The target was a truncated BolA protein from Alphaproteobacteria.

Target sequence: MGLAEEIRSRLQEAFAPTRLEVRNDSARHAGHAGDDGTGESHWHVAIEAPAFADMSRLARHRAVHDALGPDIMGRIHALGLEIG

Starting minibinder sequence: GALERLEAYYRRLLELKEEMERDPGSNALVAEAFRVFVAAIDEFDRVARENGVDLDRFDPEFSDWFDGVEAFGIDAMIEVVRRLTGIARRILQ

A model of the two together, with the target as the first chain:
């Protein structure tokens, strides 16, 4: 299972989102200091779910990071998030 | 107390950044940085909750800055924890 599908699956199970987009941004960062050459180091997630309405901005990020967990987060060196 | 723990998390992220510069492919260092970052957020949230503080109202400049962060790599994690530690200090004064 590819990393995009792993990210999508964990976020789907955790939040049952009404919108979920997962994008590999690694090509935009190729050759930069944060690039590890894997082609999977930089990701962007846009997610909308009812559970976020009662959360602060910081709490939303915390919840998404928790759902992905340390094994996935250890493979993502930079994660961009749009949470609504 | 809570400030001492937040300051320790901040220092740990600075140490991890230096280690990551020496070993840029290490998934283990990135995972550890993420765990420290999460722990710092949880500690701050406890401080805010126990003191009845709504972060977005208490420090709207943090909220504005946080909205502009494009991606959460080690430098952004360090800056978040630095700012949250300062905010916690203000809450507890």
């Amino acid at each position: 299972m590819g990393l995009a599908e792993e990210i999508r699956s964990r976020l789907q199970e955790a939040f049952a989102p009404t919108r979920l987009e997962v994008r590999n941004d690694s090509a935009r960062h190729a050759g930069h200091a944060g690039d590890d050459g894997t082609g999977e180091s930089h990701w962007h997630v846009a997610i909308e779910a009812p559970a976020f309405a009662d959360m602060s901005r910081l709490a939303r990020h915390r919840a998404v990071h928790d759902a992905l967990g340390p094994d996935i987060m250890g493979r993502i060196h930079a994660l961009g998030l749009e949470i609504g | 107390g809570a400030l001492e723990r937040l300051e320790a998390y901040y220092r740990r992220l600075l140490e991890l950044k230096e280690e990551m510069e020496r070993d840029p492919g290490s998934n283990a260092l990135v995972a550890e940085a993420f765990r420290v970052f999460v722990a710092a957020i949880d500690e701050f949230d406890r401080v805010a909750r126990e003191n009845g503080v709504d972060l977005d109202r208490f420090d709207p400049e943090f909220s504005d800055w946080f909205d502009g962060v494009e991606a959460f790599g080690i430098d952004a994690m360090i800056e978040v924890v630095r700012r949250l530690t300062g905010i916690a200090r203000r809450i507890l004064q």

All structures and outcomes described here were computed predictions, and none came from an experiment.

D56E was expected to make little difference to the starting design. In a binder loop, Asp56 only grazed the target's Ser56 and Arg57, and the longer glutamate kept the negative charge while grazing Arg57 alone. Elsewhere, binder Ala31 came to rest against target Pro70. The starting design remained the template, meaning the best design so far and the basis for the next variant.

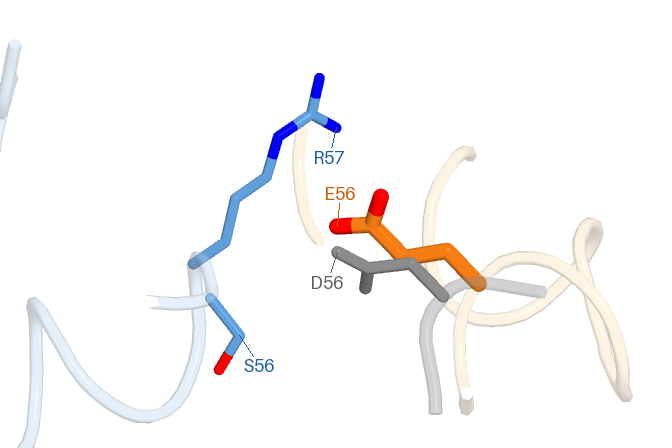
D56E beside target Ser56 and Arg57, with the old side chain in gray, the new one in orange and target residues in blue. Here and below, any dashes link polar atoms that lie close in one sampled model; some don't hold up in repeat predictions, and the text doesn't count them.

F66D was expected to hurt. From helix 3 of the binder, Phe66 had packed against the target's Arg57, Leu58 and His61, whereas the aspartate variant could not be placed reliably on the target. A short, charged side chain was probably a poor cover for nonpolar Leu58.

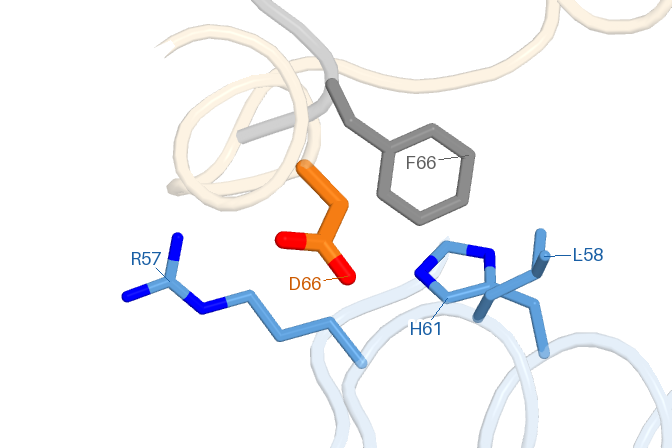
F66D laid onto the template's pose, with target Arg57, Leu58 and His61.

The paired edits F37T/V38E, in binder helix 2, were expected to hurt as well. Phe37 had rested on target His65 and Val38 on target Arg62. Although glutamate can pair with arginine, the variant's position was too uncertain to show any such interaction. Two nonpolar side chains became polar at once, so neither edit could be blamed alone.

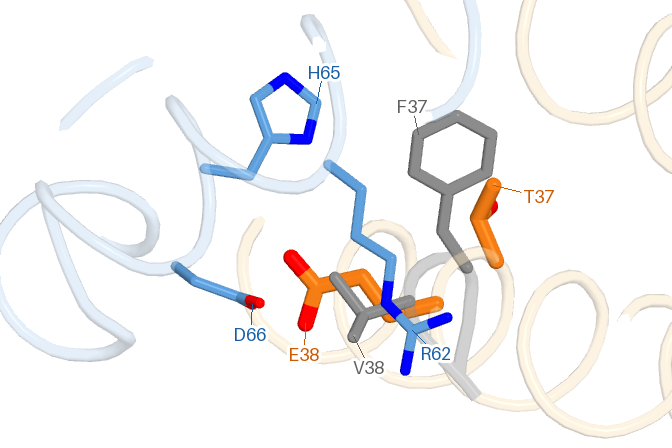
F37T/V38E with target Arg62, His65 and Asp66.

F34Y/F37N was expected neither to help nor to hurt. In binder helix 2, Phe34 had lain against the target's His65, Pro70 and Met73. Tyrosine kept His65 and Met73, lost Pro70 and added a hydrogen bond to the backbone of target Ile76. Binder Asn37 made no lasting contact where Phe37 had met target His65. The gain may have offset the losses, and neither edit was kept.

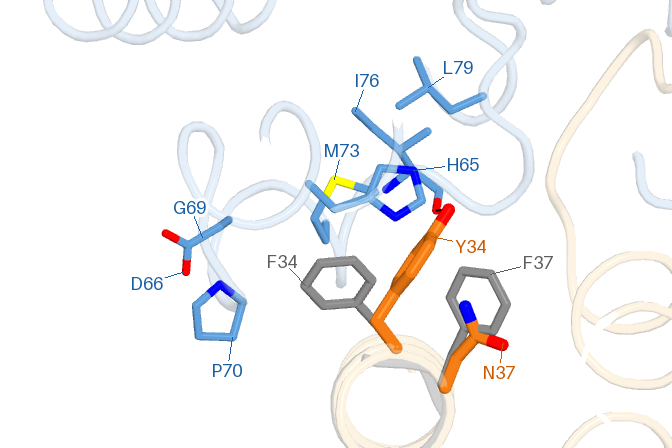
F34Y/F37N among target residues including His65, Pro70, Met73 and Ile76.

D45E was expected to help, and this variant became the template. Asp45, in binder helix 2, had no consistent contact with the target, but Glu45 formed a hydrogen bond to target Ser56 and leaned on target Leu58. The extra methylene presumably gave the acid the reach it had lacked. Binder Phe62 also settled against Leu58, while binder Asp67 lost its packing against target Arg57.

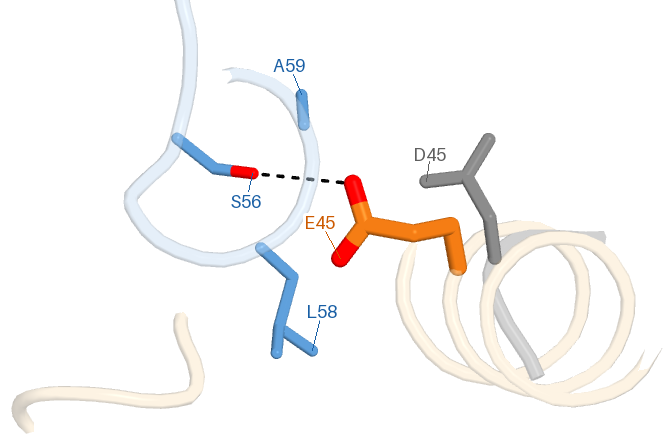
D45E with target Ser56, Leu58 and Ala59.

On the new template, I41Q/F72V was expected to hurt. Gln41 in binder helix 2 still touched target Leu58 and Arg62, as isoleucine had, though with a more polar side chain. In a binder loop, Val72 preserved the backbone-to-backbone hydrogen bond with target Leu79 but lost the contact that Phe72 had made with target His61. Binder Glu45 lost its hydrogen bond, and binder Asp56 traded a salt bridge with target Arg57 for a bond to that residue's backbone. The missing ring was a plausible cause, but the two edits were not separated.

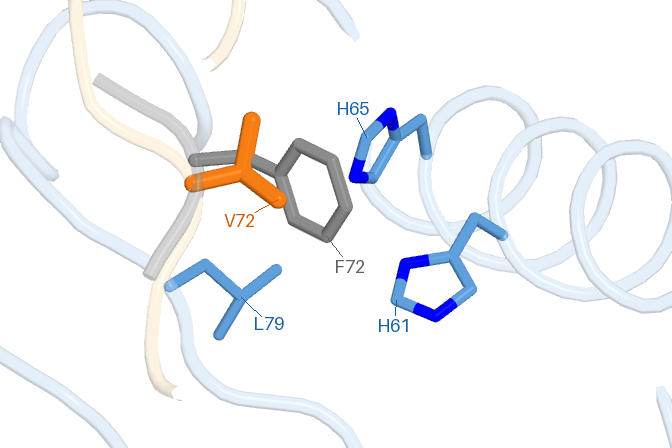
F72V with target His61, His65 and Leu79.

The loop edit D56Q was expected to hurt. In the template, binder Asp56 formed a salt bridge with target Arg57, and the glutamine variant gave no dependable arrangement of the complex. Since glutamate had been tolerated here in the starting design, the loss of negative charge seemed a likelier cause than the added length.

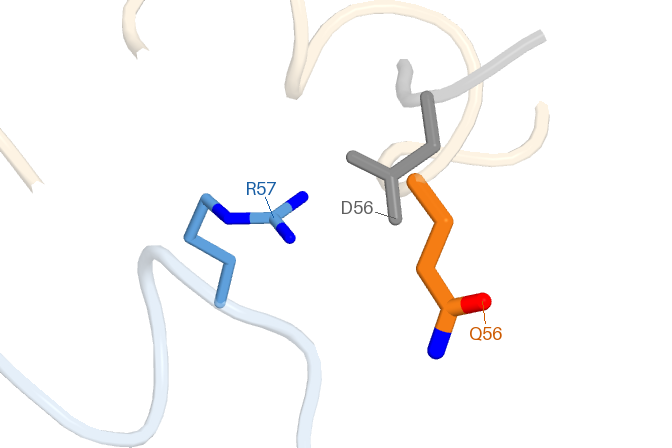
D56Q laid onto the template's pose, with target Arg57.

Together, P24D/F44W were expected to hurt. Binder Pro24, in a loop, had only brushed target His77, and aspartate made no stable contact. In binder helix 2, Trp44 sat against target Leu58 just as Phe44 had, but neighboring Glu45 lost its hydrogen bond to target Ser56. The larger ring may have disturbed that spot, or removing proline may have loosened the loop.

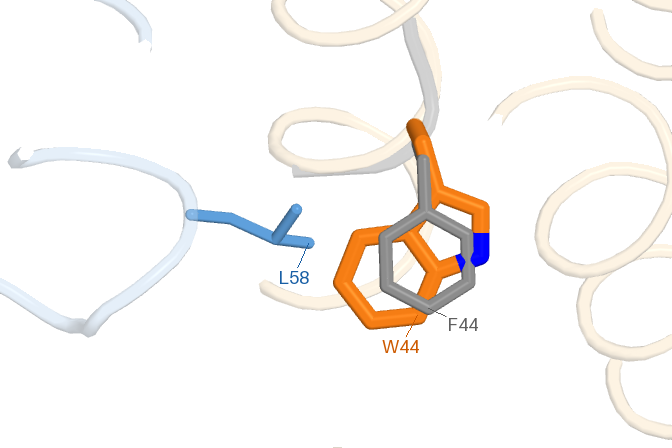
F44W with target Leu58.

F37R was also expected to hurt. Binder Phe37 made only marginal contact with target His65 in the template, yet with arginine the binder had no well-defined placement. Asparagine had been tolerated here alongside F34Y, so the trouble may have come from introducing a long, positive side chain more than from losing the ring.

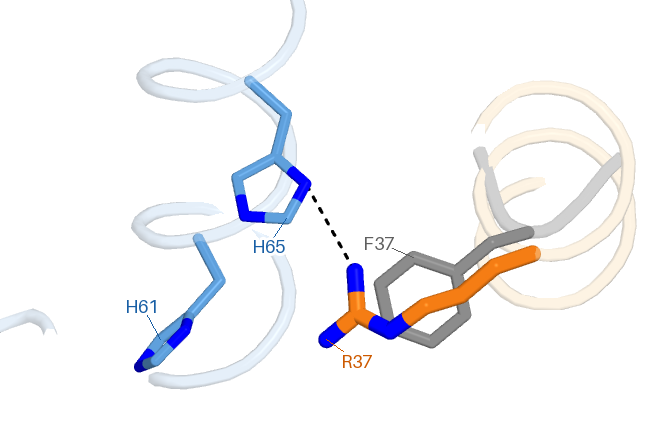
F37R with target His61 and His65.

No real change was expected from F44Y, and the template kept phenylalanine. Either ring at binder position 44 packed against target Leu58, suggesting that there was room for the added hydroxyl but little for it to do.

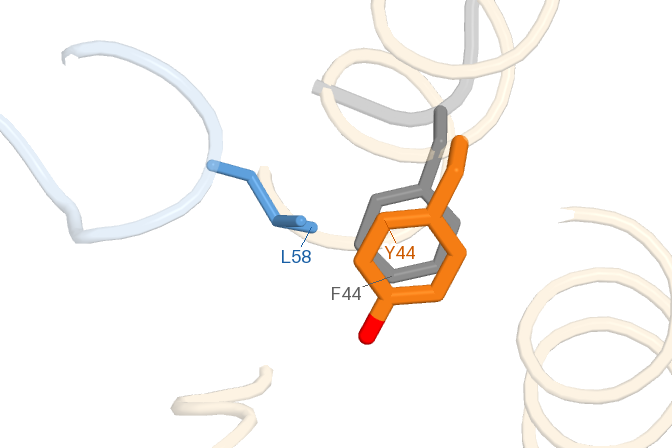
F44Y with target Leu58.

G73Y was expected to hurt. Binder Gly73 lay in light contact with the target's His77 and Ala78, and the tyrosine variant could not be positioned with confidence. The loop may have needed glycine's small size or backbone freedom to hold adjacent Phe72 against the target's strand.

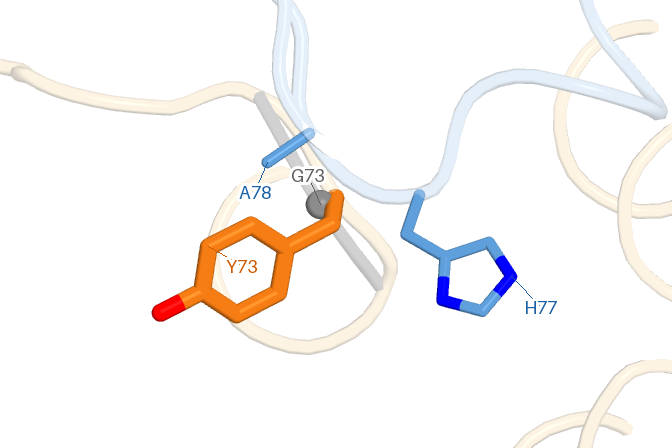
G73Y laid onto the template's pose, with target His77 and Ala78.

V30R was expected to help greatly, and it joined D45E in the template. Val30, in binder helix 2, had touched only target Gly74. Arginine kept that contact, made hydrogen bonds to the backbones of target Gly74 and Ile76, and both packed against and hydrogen-bonded to target His77. A long side chain tipped with hydrogen-bond donors appeared well suited to the exposed backbone of this target loop. Other contacts shifted too: binder Arg35 reached target Pro70, for example, while binder Glu45 gave up its bond to target Ser56.

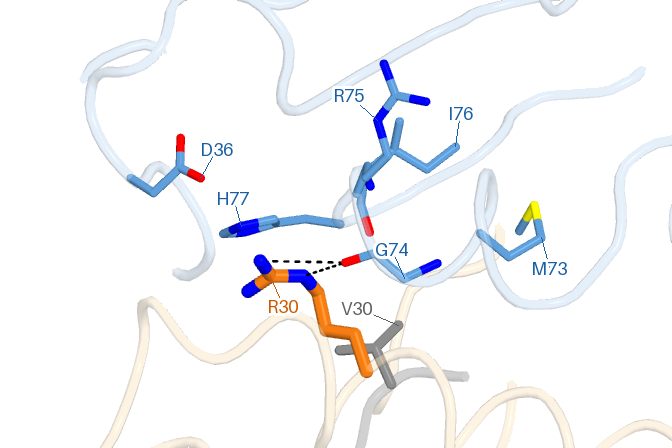
V30R with target Asp36 and the stretch from Met73 to His77.

At the next position along, A31F was expected to hurt badly. Both Ala31 and Phe31 of the binder rested on target Pro70. With the ring present, however, binder Arg30 lost its bond to the backbone of target Ile76, binder Arg35 left Pro70, and binder Asp56 lost its bond to the backbone of target Arg57. The extra bulk probably kept helix 2 from seating as closely.

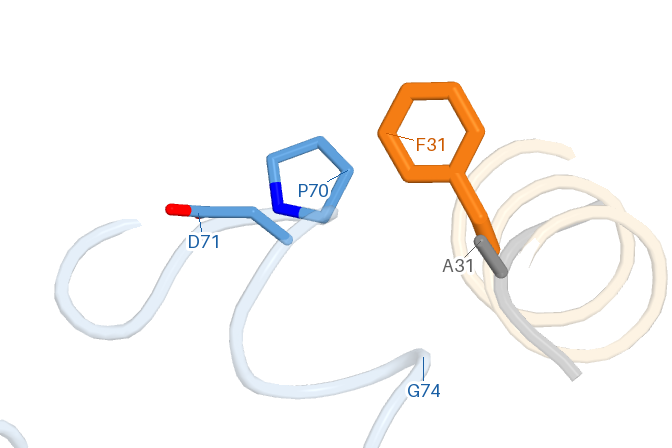
A31F with target Pro70, Asp71 and Gly74.

I41Y/G73T was expected to hurt a great deal. Binder Tyr41 retained isoleucine's contacts with target Leu58 and Arg62 and added His61, while binder Thr73 only skimmed target His77 and Ala78, as glycine had. Farther off, binder Arg30 lost its hold on His77 and binder Phe34 parted from target Gly69. Either enlarged side chain could have shifted the binder at the expense of those contacts.

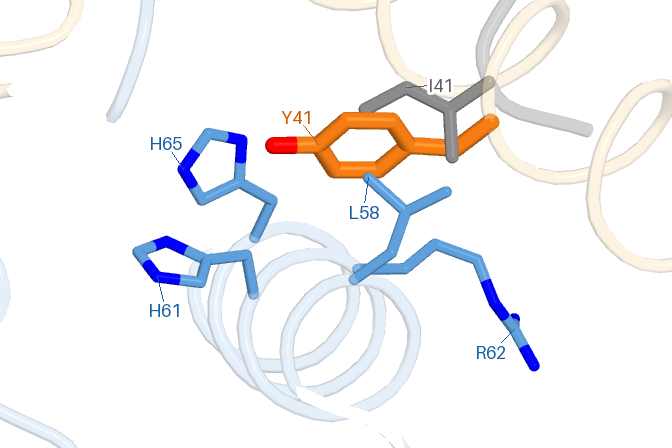
I41Y with target Leu58, His61, Arg62 and His65.

F44L was expected to hurt. Binder Leu44 still packed against target Leu58, binder Glu45 gained contacts with target Ala59, and binder Asp64 formed a salt bridge with target Arg57, so the contacts did not explain the outcome. Taken with the tolerated tyrosine, it suggested a preference for a six-membered aromatic ring here.

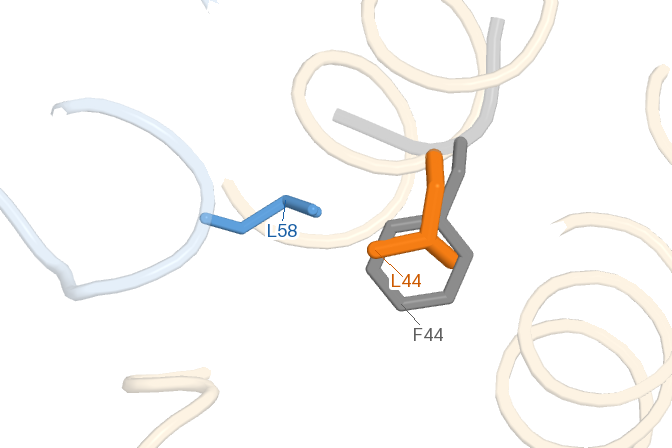
F44L with target Leu58.

The single edit F72Q was expected to hurt severely. Binder Phe72 had laid its ring against target His61 while its backbone bonded to that of target Leu79. With glutamine, no trustworthy model of the complex emerged. Glutamine has the same backbone groups, so the ring was probably what anchored this loop, in keeping with the earlier variant that carried valine.

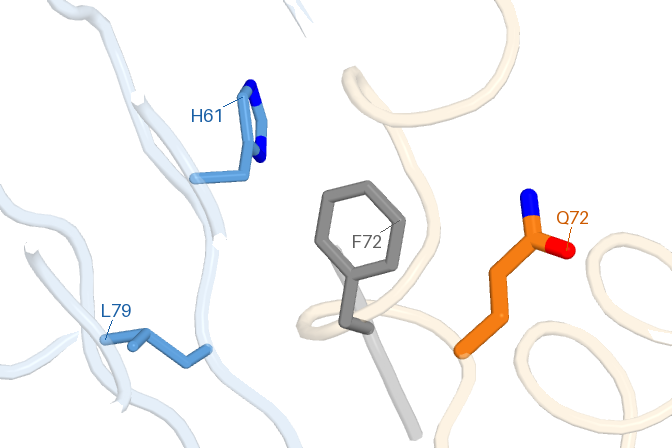
F72Q laid onto the template's pose, with target His61 and Leu79.

Back in binder helix 2, V38R was expected to hurt. Valine had packed against target Arg62, and arginine exchanged that contact for a salt bridge with target Asp66. Binder Phe72 also gained contact with target His65. The new charge pair apparently did not repay the lost packing or the cost of bringing a positive charge near Arg62.

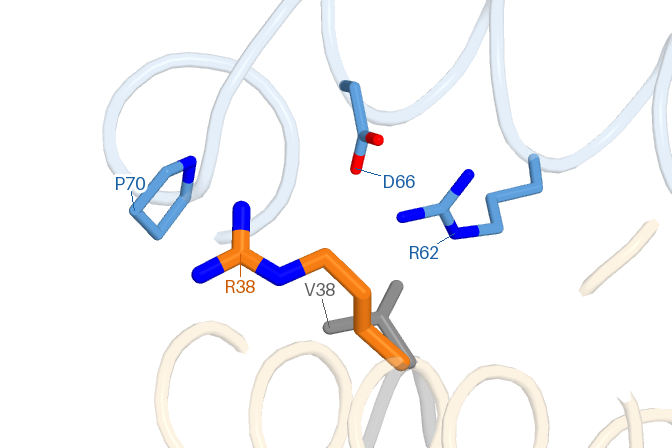
V38R with target Arg62, Asp66 and Pro70.

D42R/F66L was expected to help substantially, and both edits entered the template. In binder helix 2, Asp42 had formed a salt bridge with target Arg62. Arg42 instead lay against Arg62, despite their like charges, and paired with target Asp66. Binder Glu45 took over the bridge to Arg62, which may have eased the repulsion. In binder helix 3, Leu66 kept phenylalanine's contacts with target Leu58 and His61 but not Arg57, which gained a salt bridge from binder Asp64. Binder Phe37 closed onto target His65, and binder Val38 left Arg62. Neither edit was tried alone, so the credit belonged to the pair.

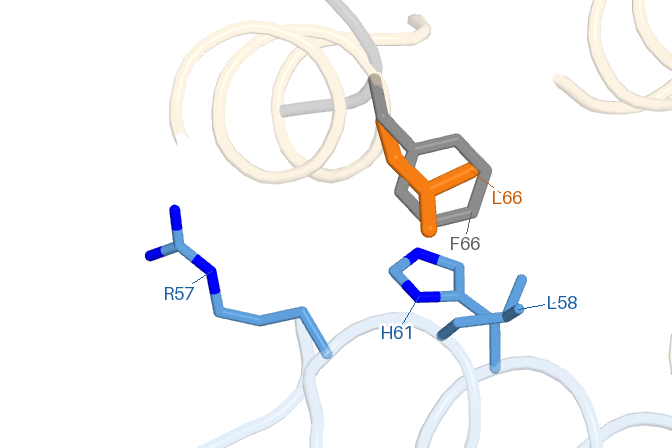
F66L with target Arg57, Leu58 and His61.

L84K was expected to hurt markedly. Leu84 had reached from binder helix 4 to target Leu58, and the lysine variant had no reliable position on the target. The edit likely put a charge into the nonpolar cluster around Leu58, where it may also have unsettled the binder's own helix packing.

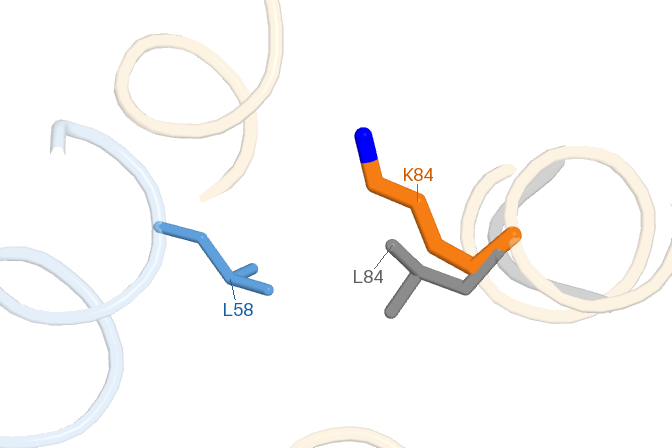
L84K laid onto the template's pose, with target Leu58.

The best design overall carried V30R/D42R/D45E/F66L. Together these edits were expected to help greatly relative to the start, and the interface was predicted with confidence.

Final sequence: GALERLEAYYRRLLELKEEMERDPGSNALRAEAFRVFVAAIREFERVARENGVDLDRFDPEFSDWLDGVEAFGIDAMIEVVRRLTGIARRILQ

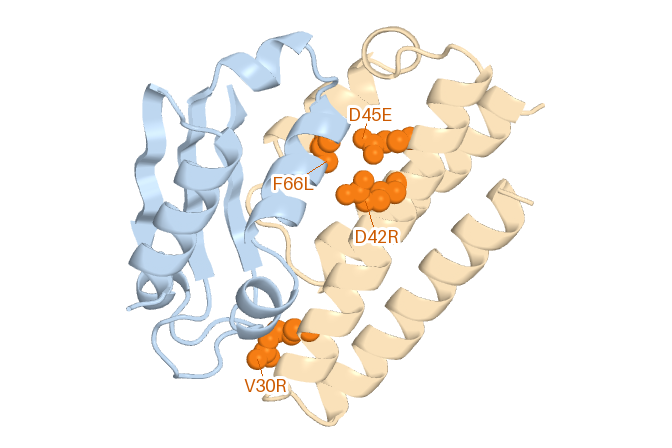
The whole final complex, with the target in pale blue, the binder in pale orange and side chains that differ from the start as orange spheres.

The predictions favored a binder that surrounded target Leu58 with nonpolar side chains, supplied by Ile41, Phe44, Leu55, Leu66 and Leu84. Position 44 did best with phenylalanine or tyrosine. They also favored a ring at binder position 72, packed against target His61, His65 and Leu81 while the backbone paired with target Leu79. Along helix 2, an aromatic residue at 34 covered target His65 and Met73, and a small one at 31 fitted against target Pro70.

Around this core, the preferred polar side chains were those able to reach a partner. Binder Arg30 bonded to the target's Gly74, Ile76 and His77. Binder Arg42, introduced with Leu66, paired with target Asp66, and binder Glu45 paired with target Arg62. Acidic residues at binder positions 56, 64 and 67 gathered around target Arg57.

The predictions weighed against aspartate at binder position 66, lysine at 84, arginine at 37 or 38, extra bulk at 31 or 73, removal of the ring at 44 or 72, and loss of the charge at 56. Replacements of binder Ile41 also fared poorly, though they were seen only alongside other edits. An added contact was no guarantee of a better predicted design, particularly when established contacts were lost with it.